Researcher: The target is an SCP2 domain-containing protein from a Candidatus Lokiarchaeota archaeon: MNGSQNENLIGFASLMHNQFVRPLENSEKFKERYKDVNLQLFFNITDASHSAVLILKNGIIDIEGIAQVDKDELEKARNQCDAMVETDMKTFVTMNDMSMIKTLGKIISGKLKIKGGKHLKLLQELRVLAEEEDAQDFF

The starting binder is a nanobody: QVQLVESGGGLVQPGRSLRLSCAASGYNISDKFMAWYRQAPGKQRELVASIYNEEYIDYADSVKGRFTISRDNGKNTVYLQMNSLKPEDTAVYYCNVIGRNYWGQGTQVTVSS

Where do they meet?

Modeller: Numbering each chain sequentially, binder Phe33 and Tyr52 sit against target Leu15, with target Met89 and Val93 nearby. Binder Tyr27, Arg100 and Tyr102 meet the target helix bearing Glu131 and Asp134, and binder Asn28 touches the tail beyond it. All structures and outcomes here are computed, not measured.

Researcher: Does N28T/Y56F/I98K damage the interface?

Modeller: Yes, predicted binding suffers. Binder Thr28 lets go of target Phe138, and binder Phe56, lacking a hydroxyl, loses the hydrogen bonds to target Ser49. Binder Lys98 gains a salt bridge with target Asp97, apparently too little compensation. The start remains our reference, the best design so far.

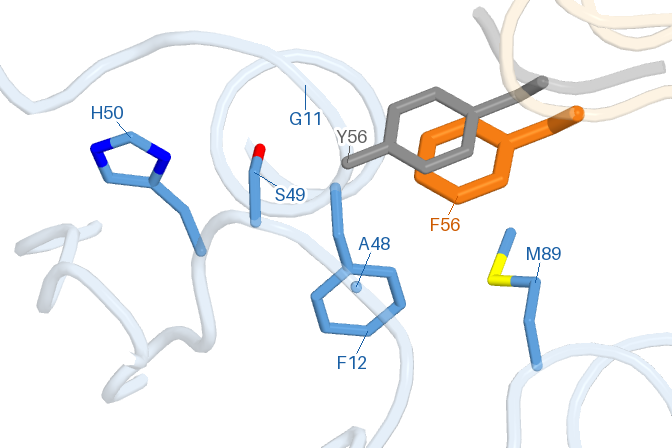
Y56F near target Ser49 and Met89, with the old side chain gray, the new orange and target residues blue. In every panel, a dashed line is a polar contact in that particular model; the text counts only contacts that most of the models share.

Researcher: Does G26I/Y52F/D58Y make it bind better?

Modeller: Yes, predicted binding goes up, making this the reference. Where glycine only grazed target Phe138, binder Ile26 rests against it and forms a backbone hydrogen bond with target Phe139. Binder Asn28 likewise bonds to target Asp137. Binder Phe52 gives up hydrogen bonds but lies against target Ser14 and Leu15, while binder Tyr58 makes no lasting contact. Securing the tail may explain the gain, though no replacement is isolated.

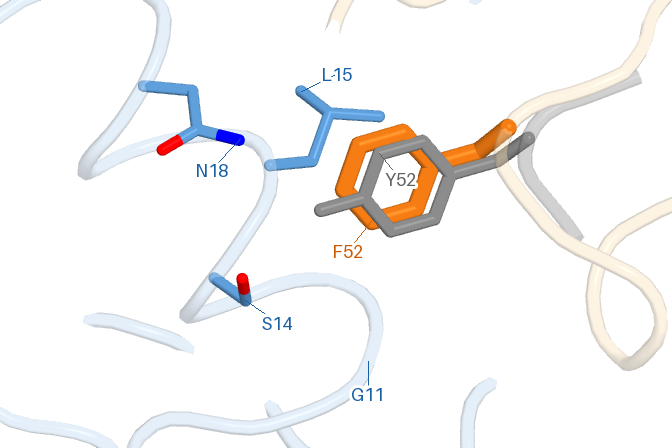
Y52F beside target Ser14, Leu15 and Asn18.

Researcher: What does I26G/N28T/F52Y do to complex formation?

Modeller: It is predicted to be strongly disfavoured. Binder Gly26 and Thr28 lose both backbone bonds to the target's tail. Binder Tyr52 recovers hydrogen bonds to target Ser14, Leu15 and Asn18, which seemingly cannot make up for that.

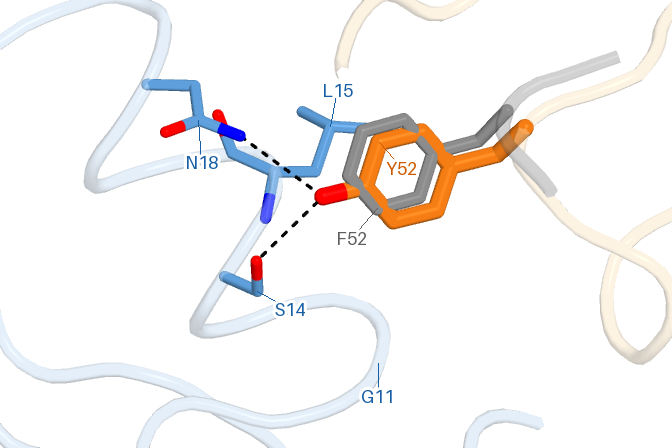
F52Y beside target Ser14, Leu15 and Asn18.

Researcher: Does N28I harm the interface?

Modeller: No, binding is expected to hold, and the reference keeps Asn28. Binder Ile28 retains the bond to target Asp137 and adds contact with target Phe138. That bond joins backbones, which may be why such a different side chain is tolerated.

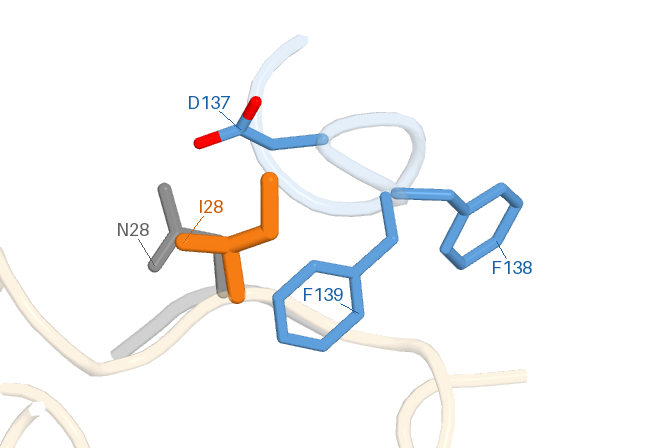
N28I against target Asp137, Phe138 and Phe139.

Researcher: Does Y27V/F33L/Y102G improve binding?

Modeller: No, it is predicted to bind far worse. Binder Val27 loses the hydrogen bond to target Asp134, and binder Gly102 leaves target Glu131 and Ala135. Binder Leu33 still touches target Leu15 and Val93, so removing the two tyrosines from the helix seems the likelier cause.

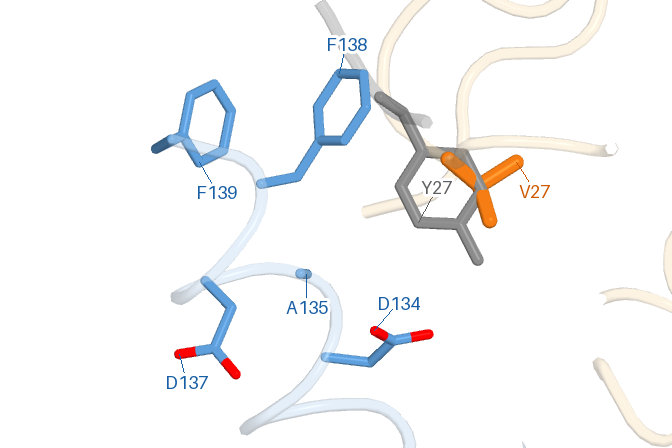
Y27V near target Asp134, Ala135 and Asp137.

Researcher: How does Y56N/R100P/Y102S affect complex formation?

Modeller: It is predicted to be heavily disfavoured, with no reliable placement of the binder. In the reference, binder Arg100 hydrogen-bonds to target Gln19 and pairs with target Asp134. Proline's side chain can do neither, and two aromatic rings also go, but the cause remains uncertain.

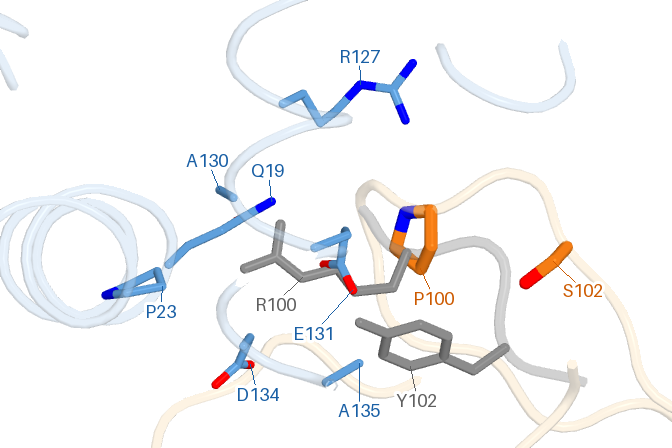
R100P and Y102S with target Gln19, Glu131 and Asp134.

Researcher: Is G99I/R100I/Y102R damaging?

Modeller: Yes, modelled binding suffers greatly, and the binder shifts. Its Ile99 gains contact with target Leu15, Gln19 and Phe20, and its Arg102 pairs with target Glu131. But binder Ile100 loses arginine's links to target Gln19 and Asp134, suggesting that a positive charge nearby is no substitute.

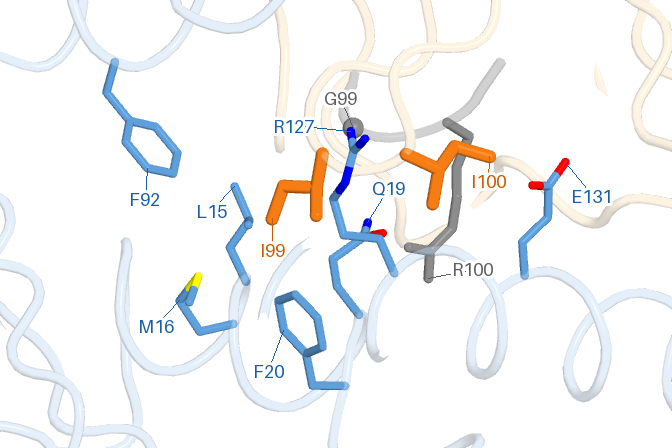
R100I and G99I among target Leu15, Gln19, Phe20 and Glu131.

Researcher: Does I26V/N28K/R100N bind better?

Modeller: No, predicted binding is far worse, and the binder's position is too uncertain to read contacts. Binder Asn100 is short and neutral, so it cannot keep the salt bridge to target Asp134, though the two replacements facing the tail may also contribute.

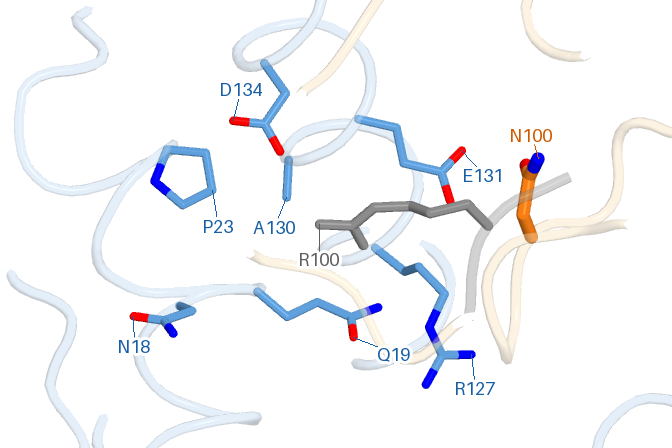
R100N with target Gln19, Glu131 and Asp134.

Researcher: What is the outcome of Y102F?

Modeller: Complex formation is predicted to be favoured, and this variant becomes the reference. Binder Phe102 loses tyrosine's hydrogen bonds to the backbone of target Glu131 and Ala135 but still lies against both. The ring appears to be what matters, and the hydroxyl may not repay the cost of shedding its water.

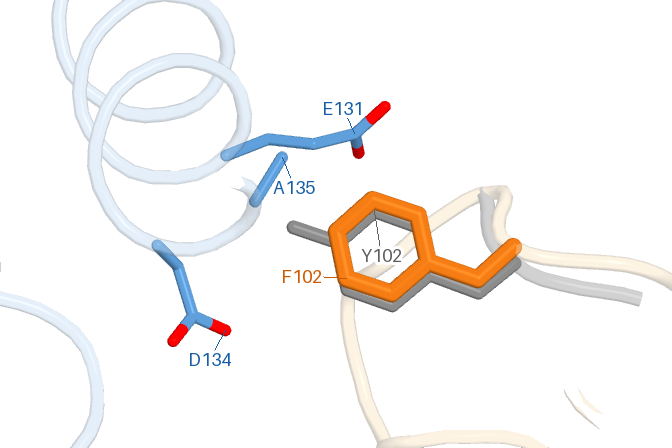
Y102F against target Glu131, Asp134 and Ala135.

Researcher: Does N53D hurt the interface?

Modeller: Yes, binding is expected to suffer. Neither residue at binder position 53 touches the target consistently, so direct contacts do not explain it.

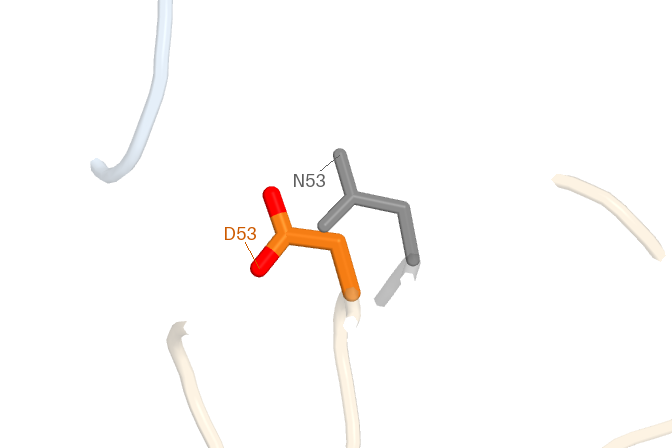
N53D, with no target residue close enough to draw.

Researcher: Does Y27H/D31T/R100Y strengthen binding?

Modeller: No, computed binding is much weaker. Binder Tyr100 offers target Asp134 a hydrogen bond in place of a salt bridge, and binder His27 loses that aspartate altogether. Binder Thr31 keeps the backbone bond to target Asn18. Both backbone bonds to the tail vanish, perhaps because the neighbouring helix is held less well.

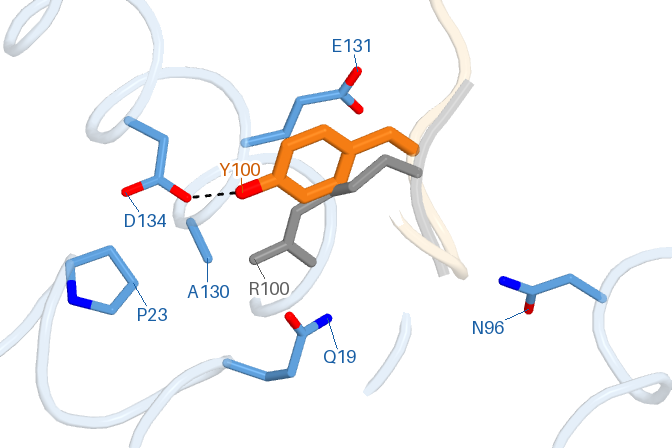
R100Y near target Gln19, Glu131 and Asp134.

Researcher: What happens to complex formation with Y27E/G99L/R100P?

Modeller: It is predicted to be strongly disfavoured, and no trustworthy arrangement emerges. Target Asp134 loses two partners and might repel binder Glu27, while leucine and proline could distort the binder's CDR3 loop.

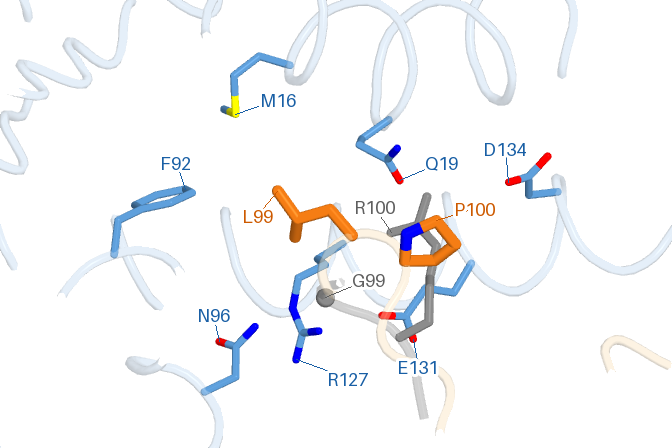
R100P and G99L with target Gln19, Arg127 and Asp134.

Researcher: Does Y27R/N28S/R100Y damage the interface?

Modeller: Yes, predicted binding suffers badly. Binder Arg27 gains a salt bridge to target Asp137 but leaves target Asp134, which also loses its charged partner at binder position 100. Binder Ser28 drops the backbone bond to the tail. One new charge pair seems unable to cover these losses.

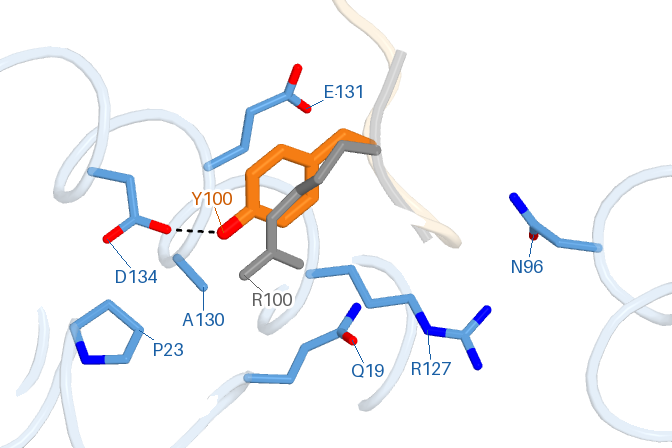
R100Y beside target Ala130, Glu131 and Asp134.

Researcher: Does I26L/N28Q/F102L help binding?

Modeller: No, it is modelled to bind far worse. Binder Leu26 and Gln28 merely brush target Phe138, without the backbone bonds to the tail, and binder Leu102 loses the ring's contact with target Glu131 and Ala135. Similar chemistry apparently does not suffice when shape changes.

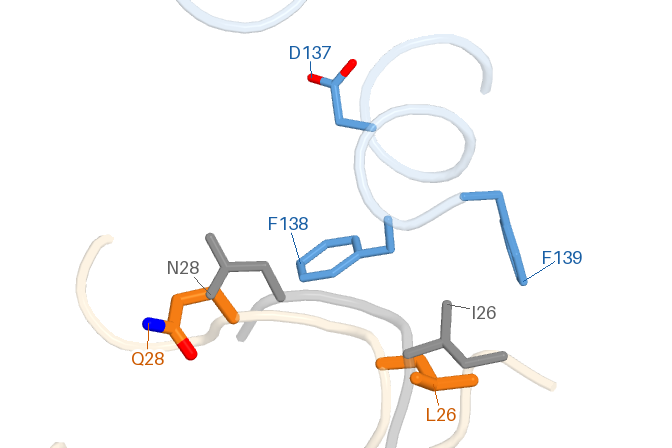
N28Q and I26L near target Asp137, Phe138 and Phe139.

Researcher: And complex formation with I26L alone?

Modeller: It is predicted to be disfavoured. Binder Leu26 still touches target Phe138 but loses the backbone bond to target Phe139. Isoleucine branches next to the backbone, which may encourage the extended shape that this pairing needs.

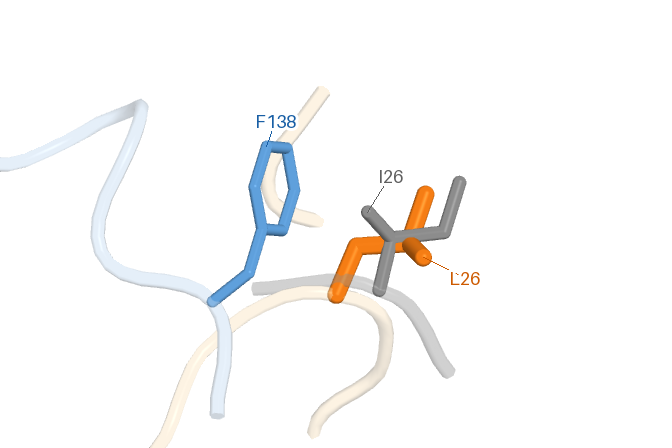
I26L beside target Phe138.

Researcher: Does D31G/F33W/I98K harm the interface?

Modeller: No, it is predicted to benefit binding and becomes the reference. Binder Trp33 keeps target Leu15 and Val93, and its larger ring trades target Met89 for Gln19 and Phe92. Binder Lys98 adds a salt bridge to target Asp97, which binder Tyr37 now hydrogen-bonds to as well. Binder Gly31 loses the bond to target Asn18. Fuller packing and charge pairing may both help, but I98K also appeared in a losing variant, so credit stays unassigned.

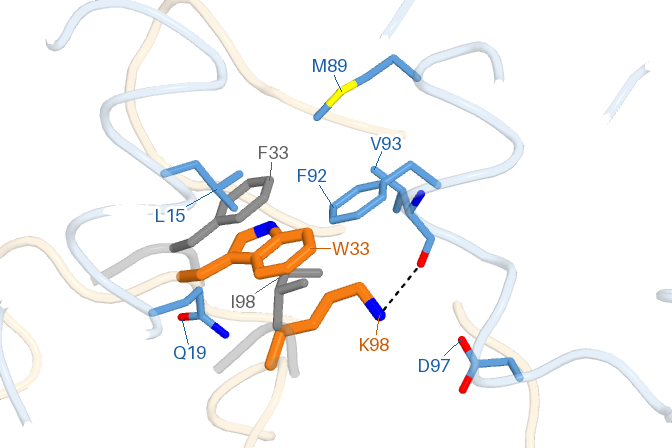
F33W and I98K among target Leu15, Phe92, Val93 and Asp97.

Researcher: Does I26G/W33F/F52Y make it bind better?

Modeller: No, predicted binding falls sharply. Binder Gly26 releases the target's tail, and binder Phe33 no longer reaches target Gln19 or Phe92. Binder Tyr52 again restores its hydrogen bonds without rescuing the variant.

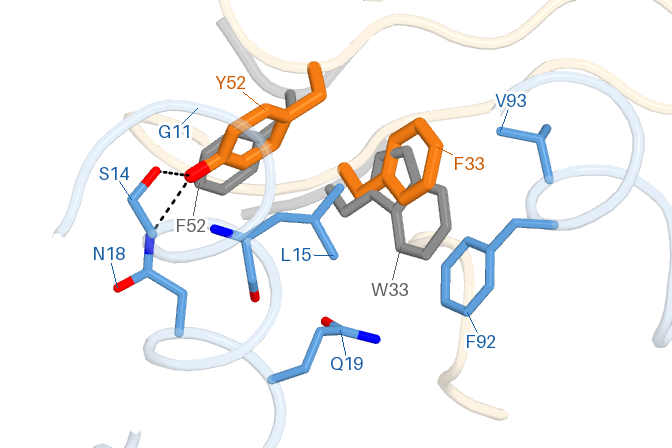
F52Y and W33F near target Leu15, Asn18 and Phe92.

Researcher: What does F52H do to complex formation?

Modeller: It is predicted to be disfavoured. Binder His52 gains a hydrogen bond to the backbone of target Leu15 but loses contact with target Ser14 and Asn18. This spot seems to reward a ring's coverage more than an added polar bond.

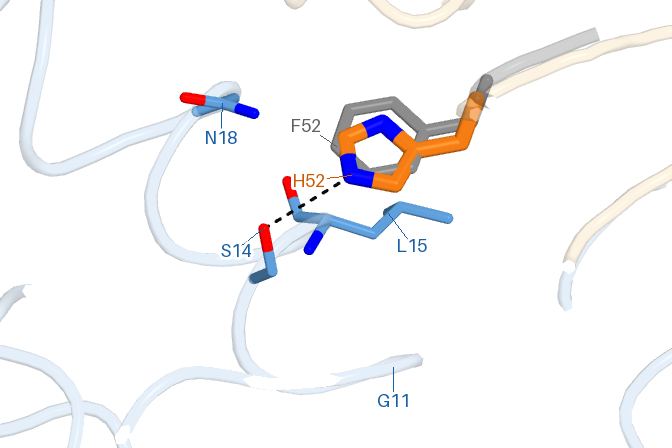
F52H beside target Ser14, Leu15 and Asn18.

Researcher: Which design is best overall?

Modeller: The one carrying G26I/D31G/F33W/Y52F/D58Y/I98K/Y102F, predicted to bind far better than the start, with a confidently modelled interface: QVQLVESGGGLVQPGRSLRLSCAASIYNISGKWMAWYRQAPGKQRELVASIFNEEYIYYADSVKGRFTISRDNGKNTVYLQMNSLKPEDTAVYYCNVKGRNFWGQGTQVTVSS

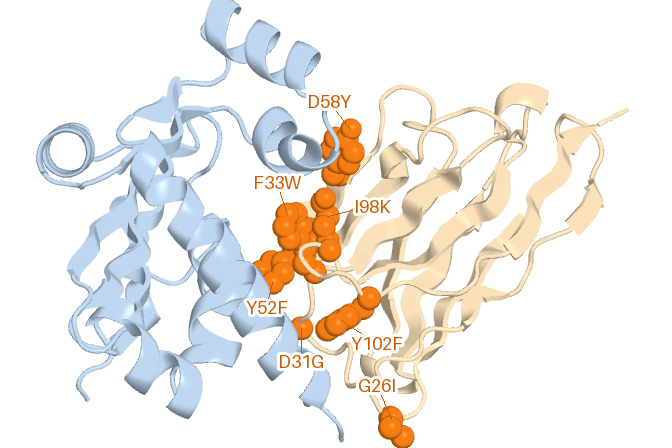
The final complex, target pale blue and binder pale orange, with side chains that differ from the start as orange spheres.

Researcher: What does this target want from a binder?

Modeller: The predictions favour holding its last helix and tail together. Binder Arg100 and Tyr27 supply a positive charge and a hydrogen bond to target Asp134, and binder Phe102 lays a nonpolar ring along the helix. Binder Ile26, with asparagine or isoleucine at 28, pairs with the tail's backbone.

Around target Leu15 and Val93, they favour aromatic packing from binder Trp33 and Phe52, with binder Lys98 facing target Asp97, though each arrived alongside other replacements.

They argue against leucine at binder position 26, histidine at 52 and aspartate at 53. Every variant that replaces binder Tyr27 or Arg100, removes the ring at 102 or restores Gly26 is predicted to be far worse, although each carries other changes too.